Biochemist: What is the target, and where does the binder sit?

Structural biologist: It is an Imm30 family immunity protein from an unclassified Myxococcus. The site is mostly helical and mixes charged and hydrophobic side chains.

Biochemist: The target sequence is MGTEEAVRVLLESRLMRKREEVVRFEGALEFLSSASDAEAHLVEMHLAFDDAARHLEVMHGLVHLLESFDVAAQVRAFVEVLDRLCVQAPEWTKTLLFRLLGDELASAELRRALRSGSSSSLDAAKRVLAQVVSVDDAAFAADAKQVLDALE

The starting minibinder, with two helices and 66 residues, is MSEREELKEERFREEEAEVEASFEKSLNEAGEEDFEGDDAEEFIRRRLRMFALFLKEVEKFRKRFQ

Structure prediction before any mutation:
Amino acid sequence: MGTEEAVRVLLESRLMRKREEVVRFEGALEFLSSASDAEAHLVEMHLAFDDAARHLEVMHGLVHLLESFDVAAQVRAFVEVLDRLCVQAPEWTKTLLFRLLGDELASAELRRALRSGSSSSLDAAKRVLAQVVSVDDAAFAADAKQVLDALE
Amino acid sequence: MSEREELKEERFREEEAEVEASFEKSLNEAGEEDFEGDDAEEFIRRRLRMFALFLKEVEKFRKRFQ
């Protein structure tokens, strides 16, 4: 299995409606965790998140895989894909965002990546962060506002 | 520990509990399915490995809150 094939398997099996899809998804995670060129596909790996996935415990394996890479690389990929991810997997987007906001190094990298990212990424980030402030996740609203203020 | 830090810890503990419940449900479902050959043992073994990785990540994350 090559790295491009493993990413394709991840995307194709992400709903995990059958045991076979769970096995394929986990096999792809295992392959990617040891593949030396996996970092080049961080953006595509994020697109494997889906709020309809049947096994959130397995999907948390994808969270752990992404967090095993260099924090700057992880954050840049998240920002790059954010405009698509917030539409297709809003709950997973919030989970990933909260984990970044709760990590001092990741939060600093988030601010840097947003300043240097595309306008579509910036616009998506502003919408998601503003939602966190307005719907009041009491744990993270202040952190989200701090990031928003740094961008404006 | 500030009030905000306590809220963050509580939110992440809720996330941990949700994941643990999902592992339990997955294990229960695997025990109820009619598997052929080695498939059931391998499926359960994979669940347990993913759970072990999750516990390792929980421990790493807890260090942030001391």
């Amino acid at each position: 299995m090559g790295t491009e094939e493993a990413v394709r398997v991840l995307l194709e099996s992400r709903l995990m409606r059958k045991r076979e899809e769970v096995v394929r998804f986990e096999g792809a995670l295992e392959f990617l965790s040891s593949a030396s060129d996996a970092e080049a596909h961080l953006v595509e790996m994020h697109l494997a998140f889906d709020d309809a996935a049947r096994h959130l415990e397995v999907m948390h394996g994808l969270v752990h895989l992404l967090e095993s890479f260099d924090v700057a690389a992880q954050v840049r990929a998240f920002v790059e894909v954010l405009d698509r991810l917030c539409v297709q997997a809003p709950e997973w987007t919030k989970t990933l965002l909260f984990r970044l906001l709760g990590d001092e190094l990741a939060s600093a990298e988030l601010r840097r990546a947003l300043r240097s990212g595309s306008s579509s990424s910036l616009d998506a980030a502003k919408r998601v962060l503003a939602q966190v402030v307005s719907v009041d996740d009491a744990a993270f609203a202040a952190d989200a506002k701090q990031v928003l203020d740094a961008l404006e | 520990m500030s009030e905000r830090e306590e809220l963050k810890e509580e939110r992440f503990r809720e996330e941990e509990a949700e994941v643990e419940a999902s592992f339990e449900k997955s294990l229960n479902e695997a025990g109820e399915e009619d598997f052929e050959g080695d498939d059931a043992e391998e499926f359960i073994r994979r669940r347990l490995r993913m759970f072990a990785l999750f516990l390792k990540e929980v421990e790493k994350f807890r260090k942030r809150f001391q």

Structural biologist: All structures and changes in binding here are computed, with no measurement to confirm them. Each variant is built on the reference, the best design so far, and its replacements carry forward only if predicted binding improves.

Biochemist: Binder Arg11 lies against target Phe98 and forms a salt bridge with Asp137. What does R11K do?

Structural biologist: Predicted binding is essentially unchanged. Lysine keeps both interactions and also touches target Ala139 and Phe140, so either positive side chain seems to serve.

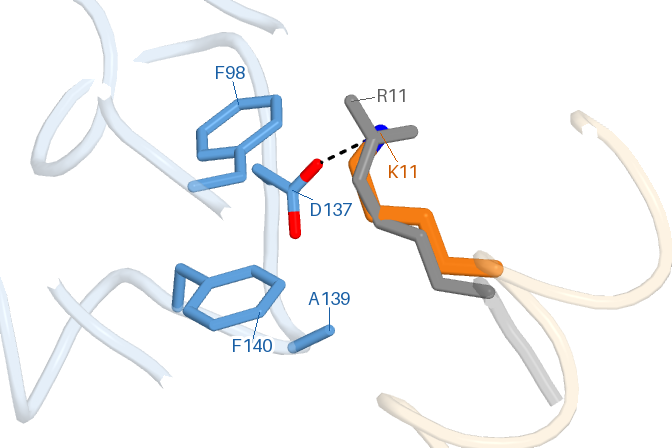
R11K near target Phe98 and Asp137, with the old side chain gray, the new one orange and target residues blue. Throughout, dashed lines are the polar contacts of just the one model drawn; the text counts only contacts that most of the models share.

Biochemist: And S22T? The serine touches target Leu56 and hydrogen-bonds to target Glu57.

Structural biologist: The variant is predicted to bind about as tightly. Threonine keeps the Leu56 contact without the hydrogen bond; perhaps its extra methyl compensates.

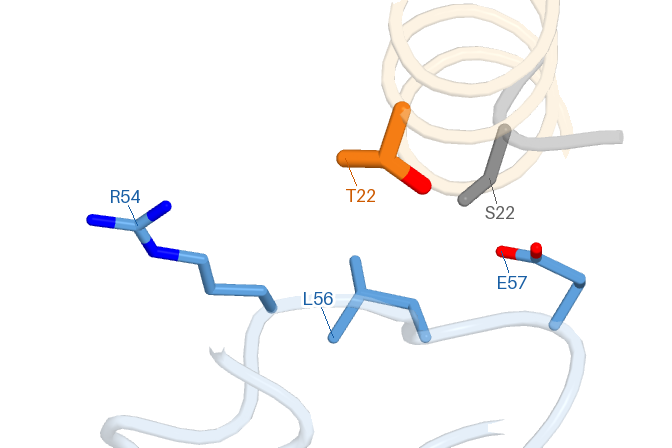
S22T beside target Leu56 and Glu57.

Biochemist: What about R4W with M50P? Arg4 touches target Ala142 and pairs with Asp143, while Met50 only grazes the target around Glu26 and Val58.

Structural biologist: Predicted binding is reduced, and no reliable complex emerges. Proline probably disrupts the second helix, and tryptophan cannot form the salt bridge, but their effects cannot be separated.

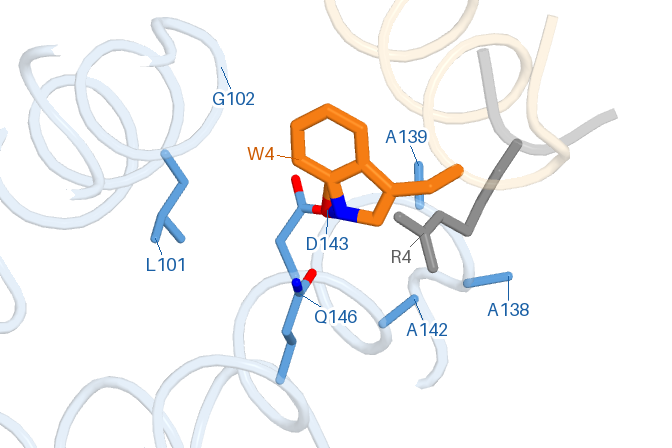
R4W near target Ala142 and Asp143.

Biochemist: Binder Leu7 rests on target Ala138 and Ala139. How does L7F fare?

Structural biologist: There is no appreciable change in predicted binding. The ring meets the same alanines, apparently gaining nothing from its size.

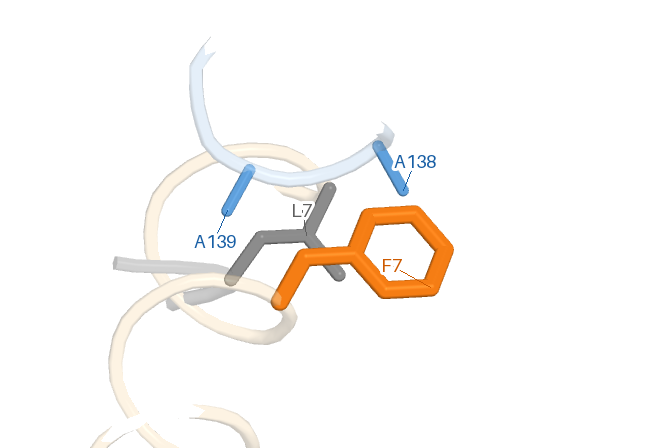
L7F beside target Ala138 and Ala139.

Biochemist: F43K replaces a second-helix ring lying against target Arg19 and Val22. What follows?

Structural biologist: Predicted binding stays about level. Lysine touches target Val23 but sits near the like charge of Arg19. New contacts elsewhere, including binder Met50 with target Leu29, may offset that.

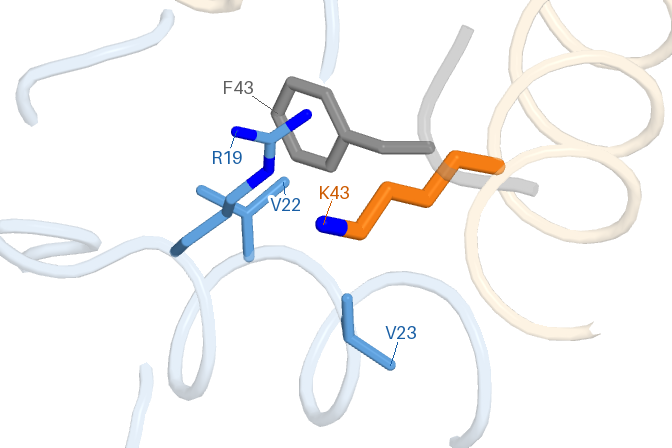
F43K among target Arg19, Val22 and Val23.

Biochemist: Binder Arg47 forms salt bridges with target Glu26 and Glu57. What happens with R47Q?

Structural biologist: It leaves predicted binding much the same. Glutamine hydrogen-bonds to Glu26, and binder Phe61 gains contact with target Phe98, so the charge seems dispensable in this setting.

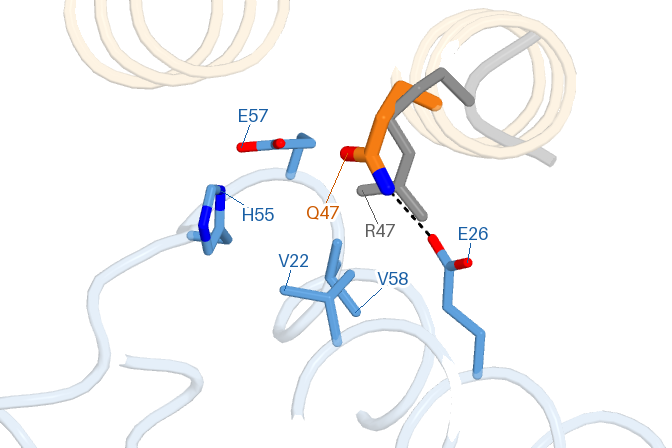
R47Q near target Glu26 and Glu57.

Biochemist: And K8Y, in the first helix? The lysine touches target Ala139 and Phe140 and pairs with Asp143.

Structural biologist: This variant is predicted to bind more tightly and becomes the reference. Tyrosine fits against target Phe98, Gly102 and Ala139, hydrogen-bonding to Asp143 and the Gly102 backbone. It probably suits this patch by offering both a broad ring and a polar tip.

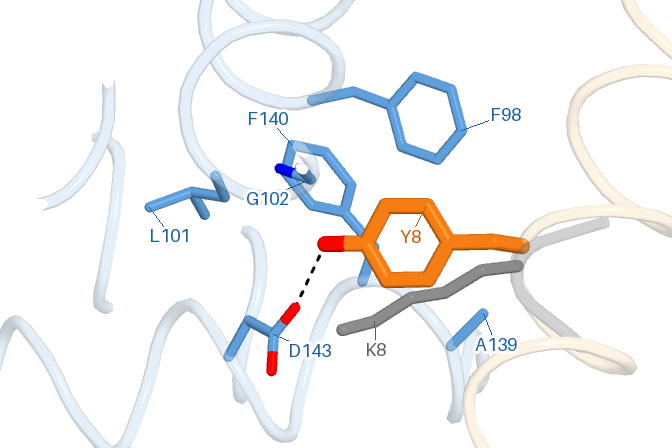
K8Y among target Phe98, Gly102 and Asp143.

Biochemist: Back at binder Phe43, against target Arg19 and Val22, what does F43W do?

Structural biologist: Predicted binding is improved, so Trp43 joins the reference. It keeps both partners and reaches target His55, suggesting that the larger ring covers this surface better.

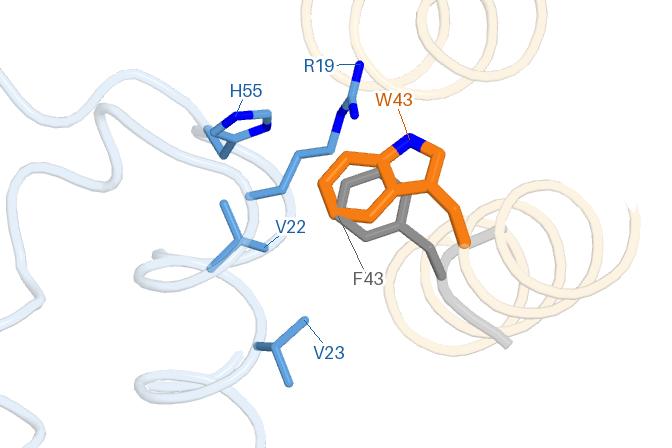
F43W beside target Arg19, Val22 and His55.

Biochemist: How about R11H with M50K? In the reference, Arg11 touches target Phe98, and Met50 touches target Glu26 and Val58.

Structural biologist: The pair is predicted to bind more weakly. Histidine retains Phe98 and lysine retains Glu26, but the Val58 contact goes, as does a hydrogen bond from binder Ser26 to target His55. Those losses may matter, though neither replacement can be blamed alone.

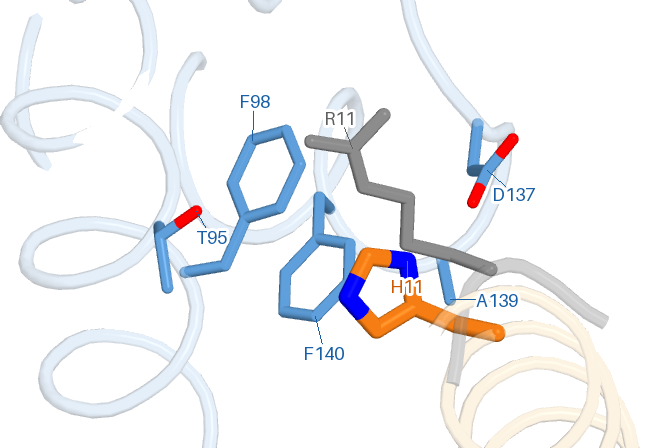
R11H near target Phe98 and Asp137.

Biochemist: Binder Ser26 hydrogen-bonds to target His55 and Glu57. What comes of S26T?

Structural biologist: Predicted binding is reduced. Threonine holds His55 but loses target Glu57, which also loses its hydrogen bond to binder Ser22. The branched side chain may disturb this polar network.

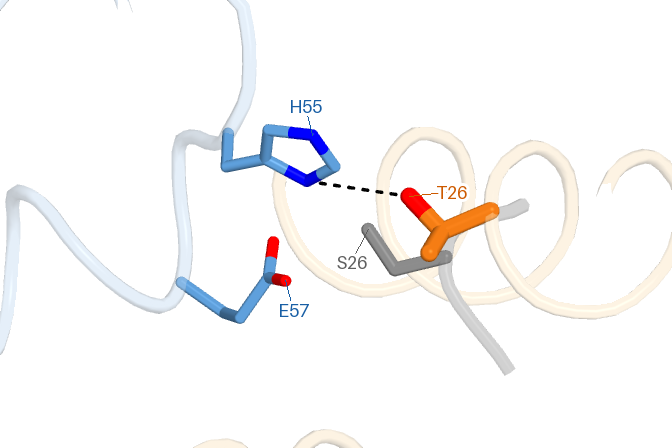
S26T beside target His55 and Glu57.

Biochemist: Take R4L, R47H and R49E together. Arg4 pairs with target Asp143, Arg47 pairs with target Glu26 and Glu57, and Arg49 just brushes target Glu30.

Structural biologist: That variant is predicted to bind far more weakly, with no dependable bound arrangement. Removing arginines and adding an acid opposite acidic target residues plausibly spoils the charge match.

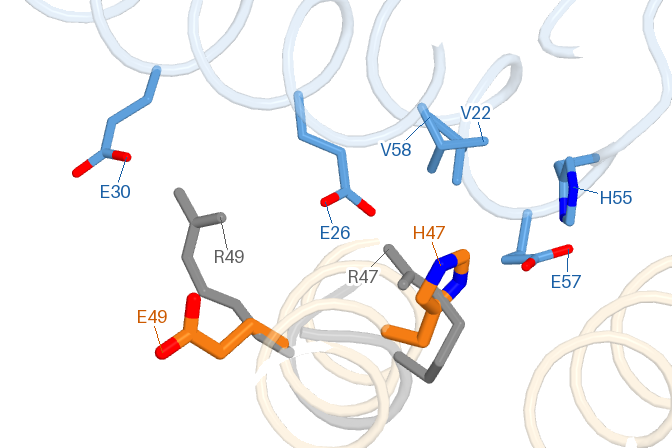
R47H and R49E near target Glu26, Glu30 and Glu57.

Biochemist: What of R4K with R11H, where Arg4 pairs with target Asp143 and Arg11 leans on target Phe98?

Structural biologist: Predicted binding is improved, and both enter the reference. Lys4 has no persistent contact in this model, while His11 touches target Phe98, Ala139 and Phe140 and hydrogen-bonds to Asp137. That fit may help, but histidine also appears in the variant with M50K and reduced predicted binding, so context seems to matter.

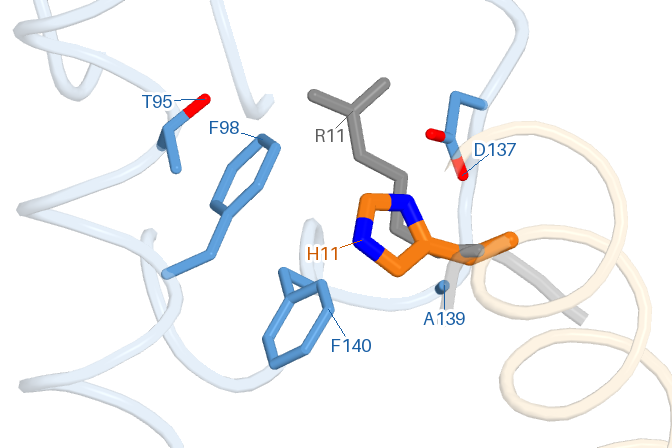
R11H among target Phe98, Asp137, Ala139 and Phe140.

Biochemist: Consider E5K, M50K and F65L. Glu5 has no lasting target contact, Met50 touches target Glu26 and Val58, and Phe65, in the binder's tail, touches target Gly102 and Phe140.

Structural biologist: The combination is predicted to bind more tightly and becomes the reference. Lys5 stays free, Lys50 keeps Glu26, and Leu65 keeps Gly102, while binder Phe12 gains target Phe98 and Arg99. That repacking or the added positive charge may help, but no single replacement earns the credit, especially given the earlier result with M50K.

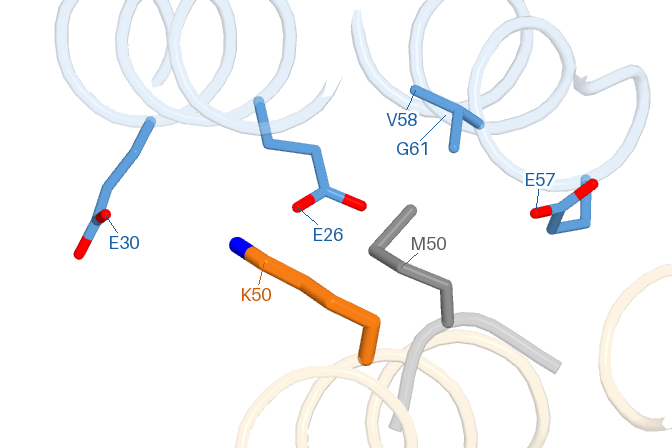
M50K near target Glu26 and Val58.

Biochemist: Binder Glu18 lies against target Leu56. What does E18K do?

Structural biologist: It reduces predicted binding. Lysine hardly reaches Leu56, and nearby binder Glu15 loses its salt bridge to target Arg99. Other contacts form, so these losses are only a tentative explanation.

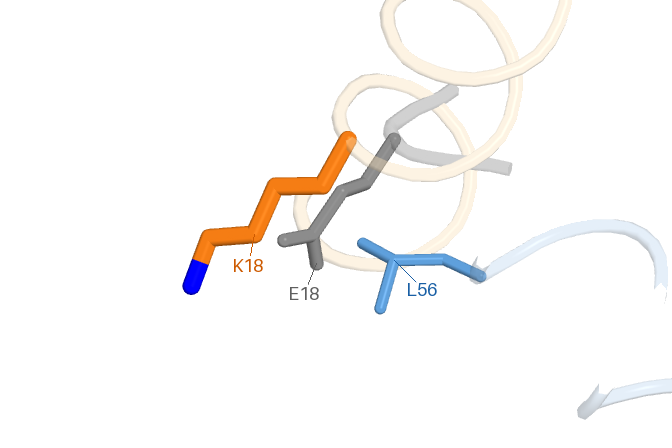
E18K beside target Leu56.

Biochemist: And E3R, S22M and G31L? Of the old residues, only Ser22 steadily engages the target, touching Leu56 and hydrogen-bonding to Glu57.

Structural biologist: This variant is predicted to bind more weakly. Arg3 and Leu31 find no stable partner, and Met22 keeps only Leu56. Target Glu57 loses its hydrogen bonds from binder positions 22 and 26, a possible cause.

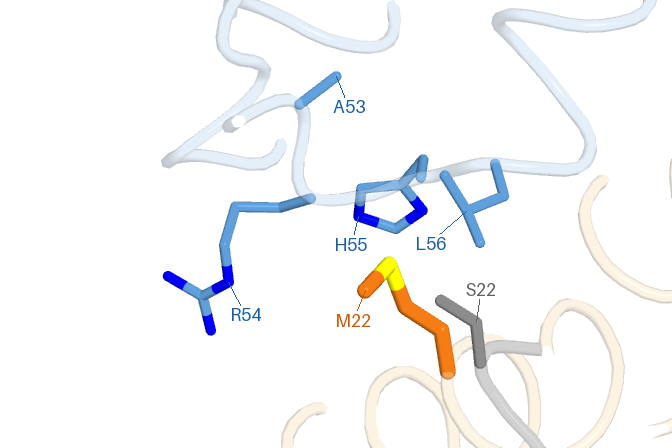
S22M near target His55 and Leu56, with the old binder overlaid on the new pose.

Biochemist: What about M1L, S22M and E57A? Met1 makes no steady contact, Ser22 engages target Leu56 and Glu57, and the binder's own Glu57 touches target His64.

Structural biologist: Predicted binding is greatly reduced. Leu1 stays free, Met22 touches target Glu57 without a hydrogen bond, and Ala57 still meets His64. The binder shifts, however, and its Tyr8 loses the hydrogen bond to target Asp143. The replacements may jointly unsettle the whole interface.

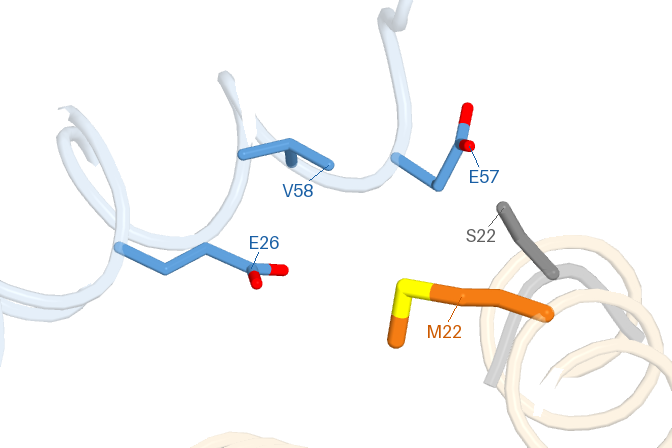
S22M near target Glu26, Glu57 and Val58, with the old binder overlaid on the new pose.

Biochemist: Which design comes out best overall?

Structural biologist: The one carrying R4K, E5K, K8Y, R11H, F43W, M50K and F65L. It is predicted to bind far more tightly than the start, with a confidently modelled interface. Its sequence is MSEKKELYEEHFREEEAEVEASFEKSLNEAGEEDFEGDDAEEWIRRRLRKFALFLKEVEKFRKRLQ

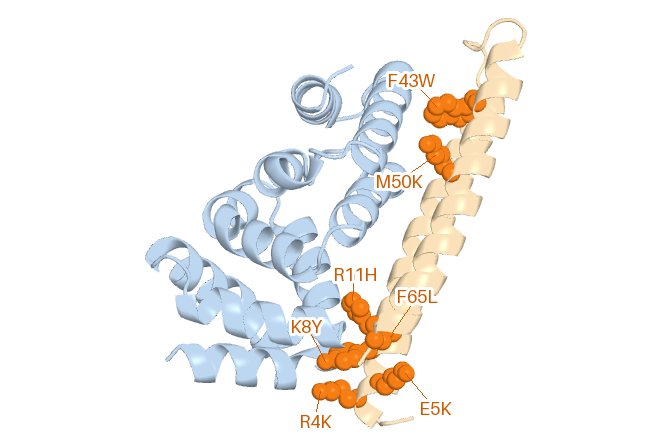
The final complex, with the target pale blue, the binder pale orange and side chains that differ from the start as orange spheres.

Biochemist: So what does this target want from a binder?

Structural biologist: The predictions most clearly favor two aromatics: Tyr8, bringing a ring and a hydroxyl to target Gly102, Phe140 and Asp143, and Trp43, covering target Arg19 and Val22. Binder His11 and Phe12 add rings against target Phe98 and Phe140, though histidine is supported only in combination.

Between those patches, the models favor small hydrogen-bonding side chains at binder positions 22 and 26, facing target Glu57. Positive residues appear to suit the other acids: in the final model, binder Arg46 and Arg47 pair with target Glu26, Lys4 with target Asp143, and Arg64 with target Asp103, although glutamine is tolerated at 47.

The predictions argue against threonine at binder position 26 and lysine at 18. From combined replacements only, they also discourage methionine at 22, alanine at 57, proline within the second helix, and stripping several positive charges at once.